# Substitutions in a minibinder for sarcosine oxidase subunit gamma

The target is bacterial sarcosine oxidase subunit gamma.

Target sequence: MPEIVLTATPALAGTDLRFGENRIRSRDDLALVSVAVPLGAEDAVKDAFARAWSIDLPGSRDSTGSDEMRALRTTPDQMMVVFPHATPDAEPVVQAALGGAAYTTDQTDVWAVLELSGPGVRAALERLCPLDLSVAAFSEGAFARTVMEHMGALILRIGADRFLLMSARSSAGSFLHAVKTSFAYTTD

Starting binder: HLEEEYLTFRIIRDGDGPRRARVYDDDGREVDEDSNVNDFDFFDREIIDFWWDRDGNRNFKFLYRRYR

The predicted pose of the binder on its target:
């Protein structure tokens, strides 16, 4: 019996799907760079972020910034910055912007990124993820390290009914499949 | 050294605030809780089952592996 191969490569590139008023699209335009705070350098890094992008450092389970440049608090001493950037030089750009105040590592190829939006987005996520994503519990800018079905994921609320979800690029097909399936069950 | 354990996270509505979590082992004993389910880091966890209970709470069963 020949082996059935459904999707052997990342299926996210160019993804733009609609389920009623809900939308799933890949964010292939985003770069991700980790920013590690050297011991004792929190104030220097804070000043660097303010000078570079006019944003504060985010608190625990939170983010700062906007669609042009976001910082997510991934651990007590590390952030991830997420911003539109089409060329492979995102890490040097961030390093230069921060004036050497922090350690940086390019993360762009580590993650597959989906933007989910629409009135049914929370209903679709409820069966995949144990978080309370209600408006009262997960404010705009809220960020969490969590799970989507069987895969570790990062989730960030970027608008009223808009979320960024990030999971390992190596499992991008399974990640997209889980999200699509849940929208199908909860929409039409 | 490596042990496998199943834990069930019951996510409970608590008024208008964030939903709380109660955590149960396979014997049904409560082994943890938090007033906000969002305080838990689930990144490295594996969901093996999901259901709505009779009170409308979401329940997630996780497989945990840990060293002793």
């Amino acid at each position: 019996m020949p082996e059935i191969v459904l999707t052997a490569t990342p299926a996210l590139a160019g993804t733009d799907l609609r389920f009623g008023e809900n939308r799933i699209r890949s964010r292939d335009d985003l770069a991700l760079v980790s920013v590690a705070v050297p011991l004792g350098a929190e104030d220097a890094v804070k000043d660097a972020f303010a000078r570079a992008w006019s944003i504060d450092l985010p608190g625990s389970r939170d983010s700062t910034g906007s669609d042009e440049m976001r910082a997510l608090r991934t651990t007590p001493d590390q952030m991830m910055v997420v911003f539109p950037h089409a060329t492979p030089d995102a890490e040097p750009v961030v390093q230069a912007a921060l004036g050497g105040a922090a350690y940086t590592t390019d993360q762009t190829d580590v993650w597959a990124v989906l933007e989910l939006s629409g009135p049914g987005v929370r209903a679709a996520l409820e069966r995949l993820c144990p978080l309370d994503l209600s408006v009262a519990a997960f404010s705009e800018g809220a960020f969490a390290r969590t799970v989507m079905e069987h895969m570790g994921a990062l989730i960030l609320r970027i608008g009223a009914d808009r979320f960024l979800l990030m999971s390992a690029r190596s499992s991008a097909g399974s990640f997209l499949h889980a999200v699509k399936t849940s929208f199908a069950y909860t929409t039409d | 050294h490596l042990e496998e354990e199943y834990l069930t996270f019951r996510i409970i509505r608590d008024g208008d605030g964030p939903r709380r979590a109660r955590v149960y082992d396979d014997d049904g004993r409560e082994v943890d809780e938090d007033s906000n389910v969002n305080d838990f880091d689930f990144f490295d966890r594996e969901i093996i089952d999901f259901w709505w209970d009779r009170d409308g709470n979401r329940n997630f069963k996780f497989l945990y592996r840990r060293y002793r």

All structures and binding changes here are a model's predictions, not laboratory measurements.

1. For binding to the target, making the binder substitutions F43→L, R58→K and F62→Y is predicted to be very harmful. Originally, F43 rests against target W111, R145 and G152 to L154, F62 meets target V147, and R58 hydrogen-bonds to the target backbone at E126, C129, P130 and L131. The variant cannot be placed reliably. Lysine offers fewer hydrogen-bond donors than arginine, but its share of the loss is unknown. The starting design remains the running best.

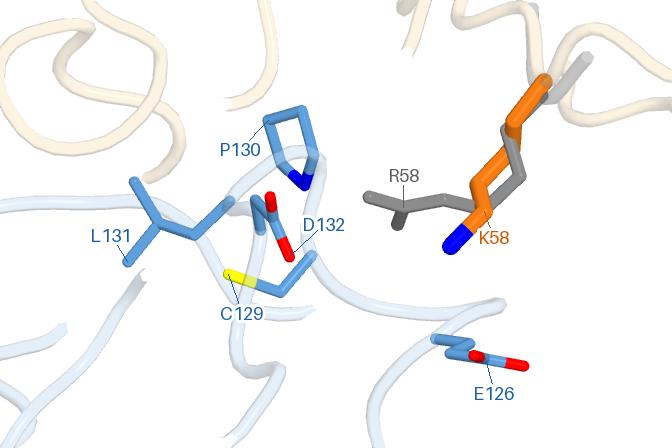
R58→K near target E126 and C129 to D132, laid onto the earlier pose, with the old side chain gray, the new orange and target residues blue. The close-ups each come from a single predicted structure, whose polar contacts are dashed; the text counts only contacts that most of the models share.

2. Applied to this binder, I47→F, F50→W and R58→Q are together predicted to be strongly detrimental. Strand residue 47 loses its backbone hydrogen bonds to target E149 and H150, and W50 only grazes target R127, where F50 sat closely. Q58 bonds to the backbone of target R127 alone, replacing the arginine's network.

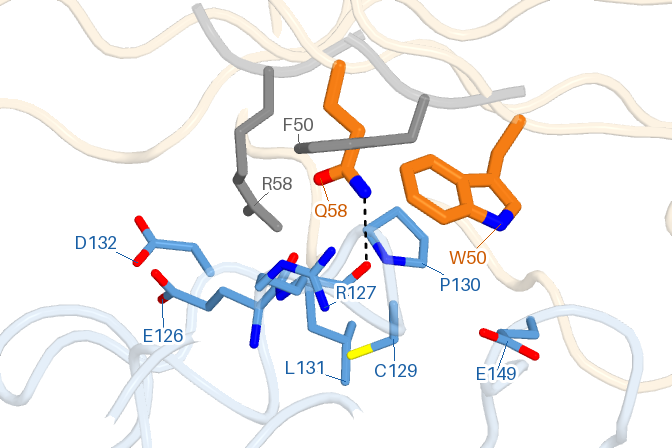
R58→Q and F50→W near target E126, R127, C129 to D132 and E149.

3. For N38→I, the model expects binding to fall steeply. In a binder loop, N38 hydrogen-bonds to the target backbone at D132 and A137. An isoleucine side chain cannot make such bonds, which probably explains why no dependable pose emerges.

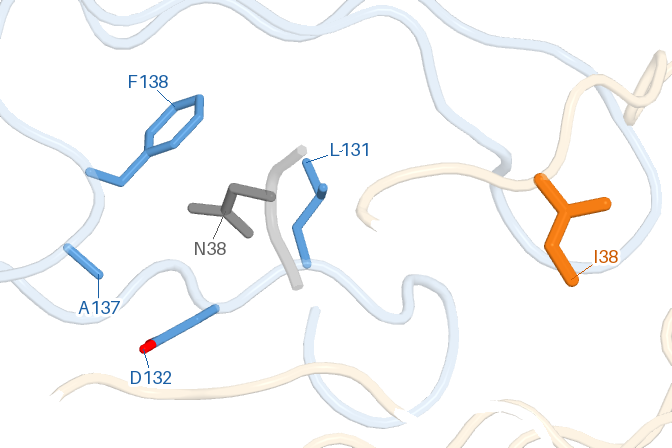
N38→I near target L131, D132, A137 and F138, laid onto the earlier pose.

4. For binding, the combination of D41→E, F42→Y and F50→I is predicted to be very damaging. Loop residue D41 forms a salt bridge with target R145, while F42 lies against target P130, L131, T146 and V147. The variant's placement is uncertain. A longer acid, a hydroxyl on a largely nonpolar patch, or loss of the ring beside target R127 could each contribute.

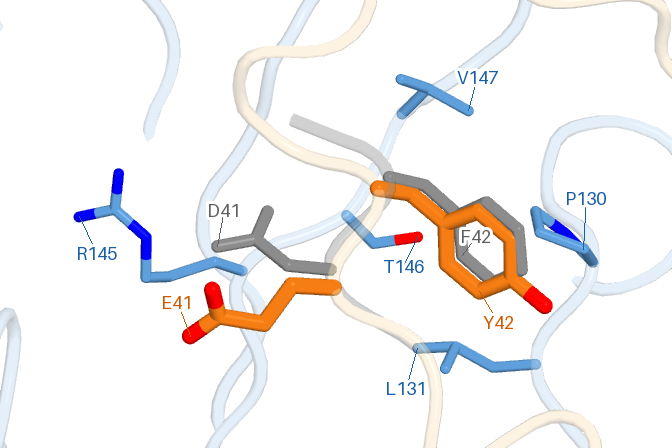
F42→Y and D41→E near target P130, L131 and R145 to V147.

5. Applied alone, D41→H is predicted to be highly detrimental. The salt bridge to target R145 disappears, H41 finds no lasting partner, and binder N38 loses its bond to target A137. The negative charge appears to help anchor this loop.

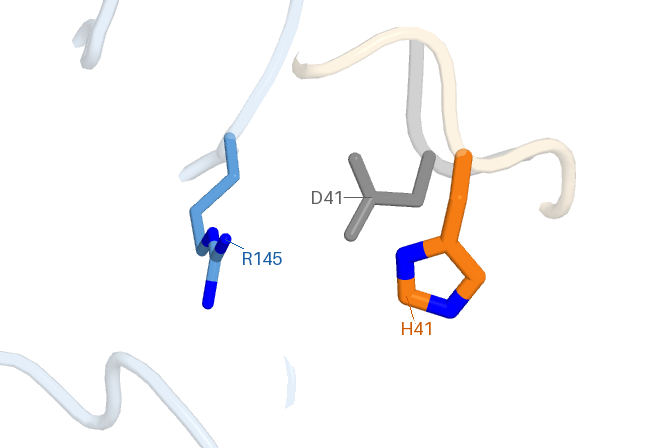
D41→H beside target R145.

6. For F60→Y, the model expects binding to drop sharply. Strand residue F60 sits against target R127, C129 and P130. Tyrosine gains hydrogen bonds to the target backbone at L128 and C129 but leaves R127, while binder N38 and F42 lose touch with target L131. Accommodating the hydroxyl seems to cost more than its bonds return.

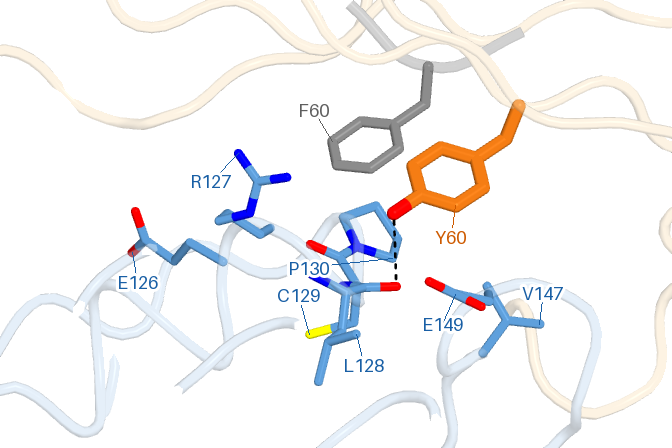
F60→Y near target E126 to P130, V147 and E149.

7. For binding, R19→K with F40→M and D41→Q is predicted to be very harmful. R19 forms a salt bridge with target D132, and F40 only brushes target R145. The variant has no trustworthy pose. Glutamine removes the charge at 41, a plausible cause given trial 5, though not isolated here.

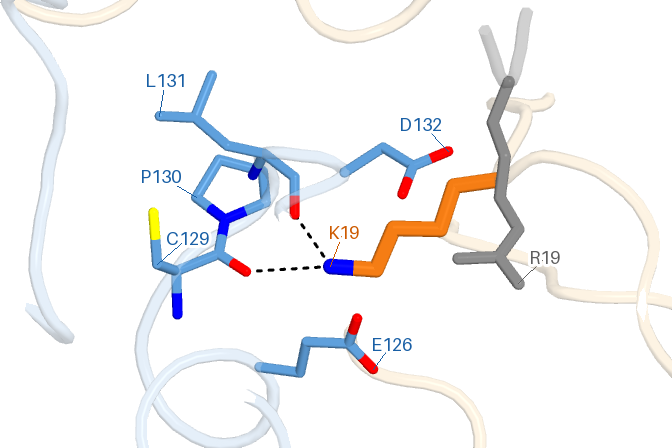
R19→K near target E126 and C129 to D132.

8. Applied together, N38→S, F43→L and F60→L are predicted to be severely detrimental. The model cannot settle on a complex. Serine may be too short for the backbone bonds of N38, and the leucines replace broad rings that lay against the target's W111 and P130 patches.

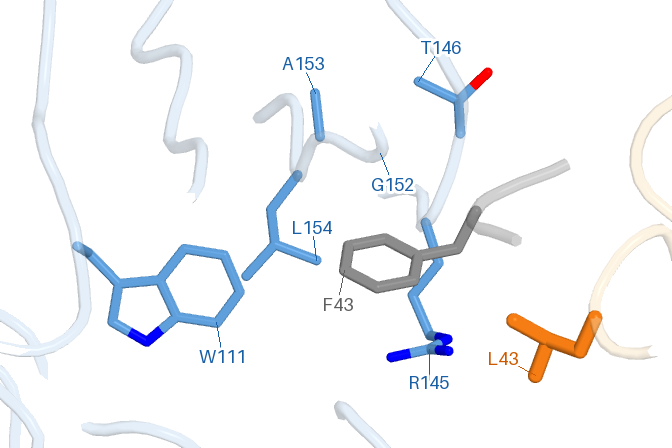
F43→L near target W111, R145, T146 and G152 to L154, laid onto the earlier pose.

9. For F40→K, the model expects a large fall in binding. F40 scarcely reaches target R145, yet the variant has no reliable placement. The contacts do not explain this. The ring may support its own loop, or lysine may be repelled by the target arginine.

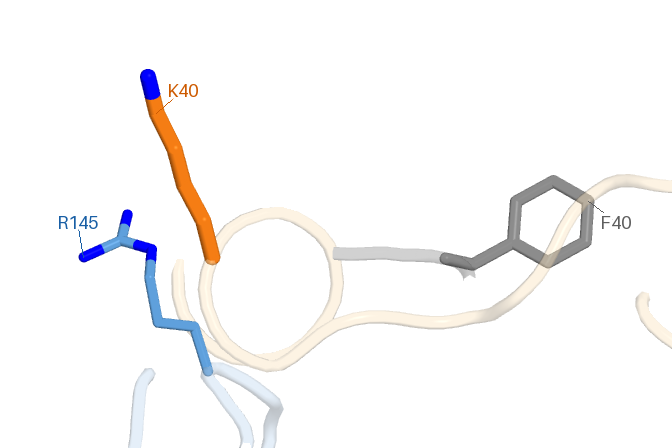
F40→K beside target R145, laid onto the earlier pose.

10. For binding, the combination of R29→E, R45→A and F62→L is predicted to be beneficial. Position 29 makes no steady target contact before or after, position 45 skims target V147 in both designs, and L62 gives up the phenylalanine's contact with V147. These contacts do not account for the gain, and no substitution can be credited alone. All three are carried into the new running best.

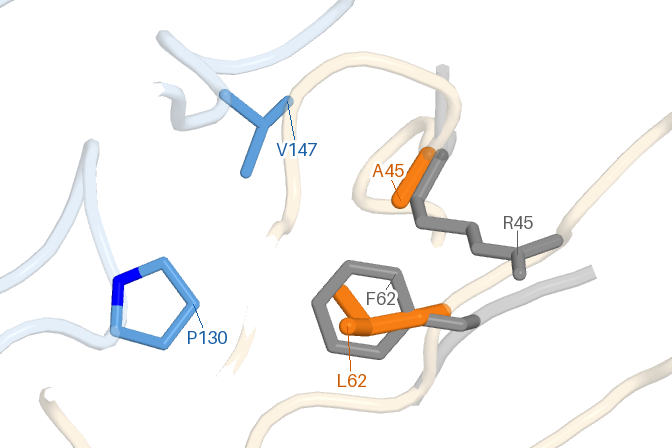
F62→L and R45→A near target P130 and V147.

11. Applied to this binder, E46→T, R58→Y and F60→V are predicted to be strongly detrimental. The pose shifts. T46 loses the glutamate's contact with target H150, Y58 trades the arginine's network for bonding to the backbone of target L128, and V60 only grazes target V147. The salt bridge from binder D39 to target R61 also breaks.

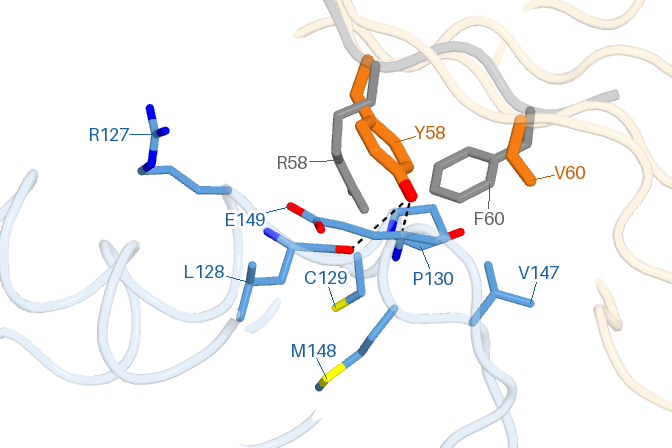
R58→Y and F60→V near target R127 to P130 and V147 to E149, with the old binder laid onto the new pose.

12. For R19→I, F40→L and E46→Y, the model expects binding to fall steeply. I19 still touches target D132 but loses the salt bridge and hydrogen bond. L40 remains marginal, and Y46 stays against target H150. Leaving D132 beside a nonpolar side chain may be costly, although the other substitutions could also matter.

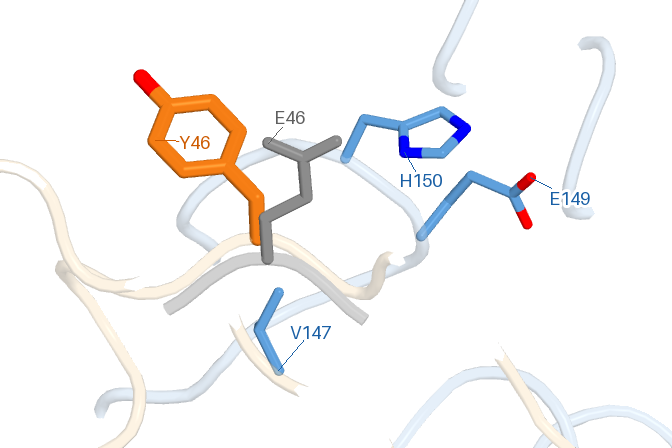
E46→Y near target V147, E149 and H150.

13. For binding, I11→F with D41→W and F42→I is predicted to be very damaging. I11 is only lightly in contact with target P130. D41 and F42, however, both hold target R145, through a salt bridge and a backbone hydrogen bond respectively. With the acid and the neighboring ring replaced, the binder's position becomes uncertain.

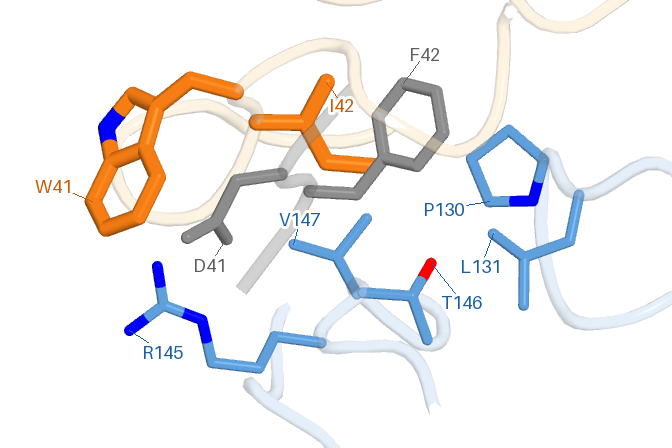
F42→I and D41→W near target P130, L131 and R145 to V147.

14. Applied together, N38→M, D39→E and F43→Y are predicted to be highly detrimental. No credible pose results. Methionine lacks the hydrogen-bonding amide of N38, glutamate lengthens the acid paired with target R61, and tyrosine brings a hydroxyl to the patch by target W111. Their effects cannot be separated.

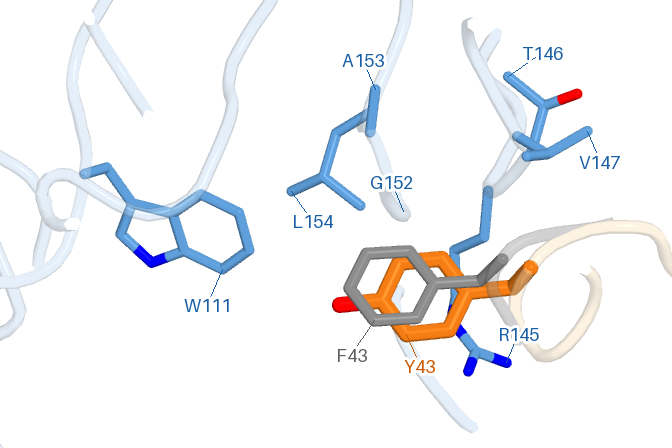
F43→Y near target W111, R145 to V147 and G152 to L154.

15. For F42→L, the model expects binding to fall, though less steeply than in the earlier losses. Leucine keeps the backbone bond to target R145 and the contacts with P130, T146 and V147, but misses L131. Binder R19 and V37 also lose contacts with target D132. The larger ring apparently fills this site better.

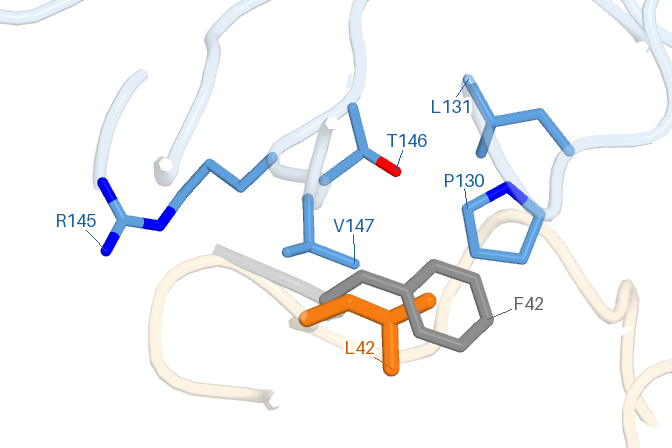
F42→L near target P130, L131 and R145 to V147.

16. For binding, R19→T is predicted to be beneficial. Threonine gives up the salt bridge to target D132 but still touches and hydrogen-bonds to it, while binder R13 takes over the charge pairing. A short polar residue may leave room for both partners. T19 is carried into the running best.

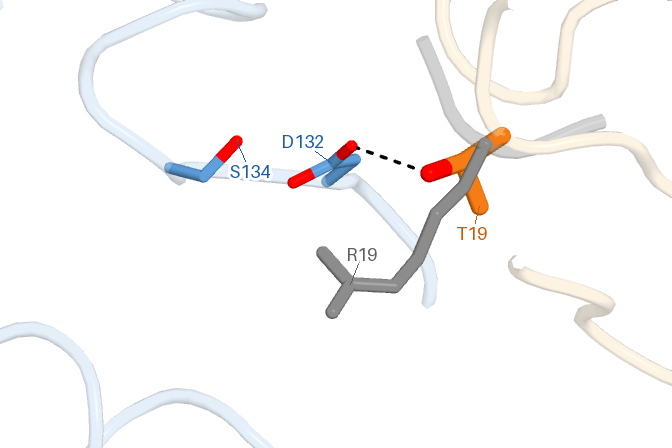
R19→T near target D132 and S134.

17. Applied alone, F60→L is predicted to be strongly detrimental. Leucine loses target R127 and C129 and hardly reaches P130. Binder I47, F50 and R58 also lose contacts along the target helix at E126 to L128. Together with trial 6, this suggests that the site favors a full aromatic ring without a hydroxyl.

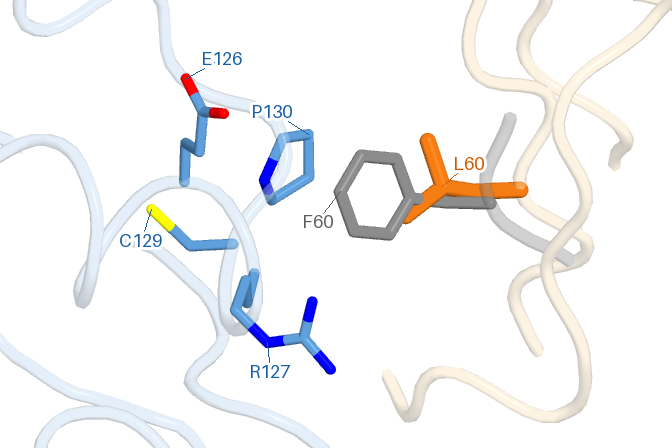
F60→L near target E126, R127, C129 and P130.

The best design overall carries R19→T, R29→E, R45→A and F62→L. It is predicted to bind far better than the starting design, with a confidently modelled interface.

Final binder: HLEEEYLTFRIIRDGDGPTRARVYDDDGEEVDEDSNVNDFDFFDAEIIDFWWDRDGNRNFKLLYRRYR

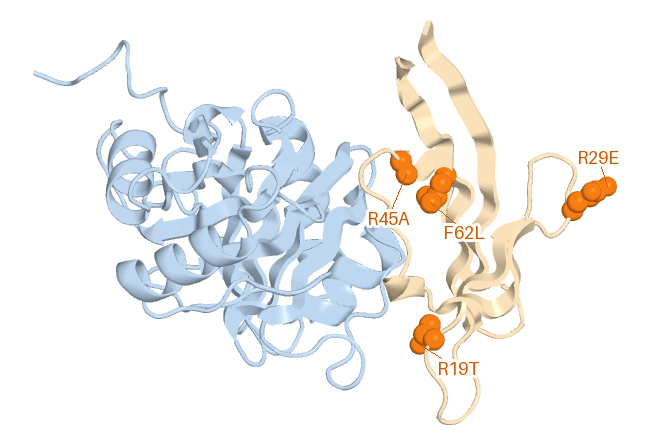
The final complex, with the target pale blue, the binder pale orange and the side chains that differ from the start as orange spheres.

For this target, the predictions favor phenylalanine at binder positions 42 and 60, covering the surface around target P130. Around these rings, they favor N38 bonding to the target backbone at D132 and A137, acidic D41 facing target R145, and a short hydrogen-bonding residue at 19 that shares target D132 with binder R13.

The modelled interface also rests on F43 by target W111, F50 by target R127, R58 along the target backbone near P130, I47 pairing with target E149, D39 facing target R61, and E46 at target H150. These were changed only in combinations, so their individual importance is less certain. The predictions argue against shrinking the rings at 42 and 60, adding a hydroxyl at 60, making 38 nonpolar, removing the charge at 41, or placing lysine at 40.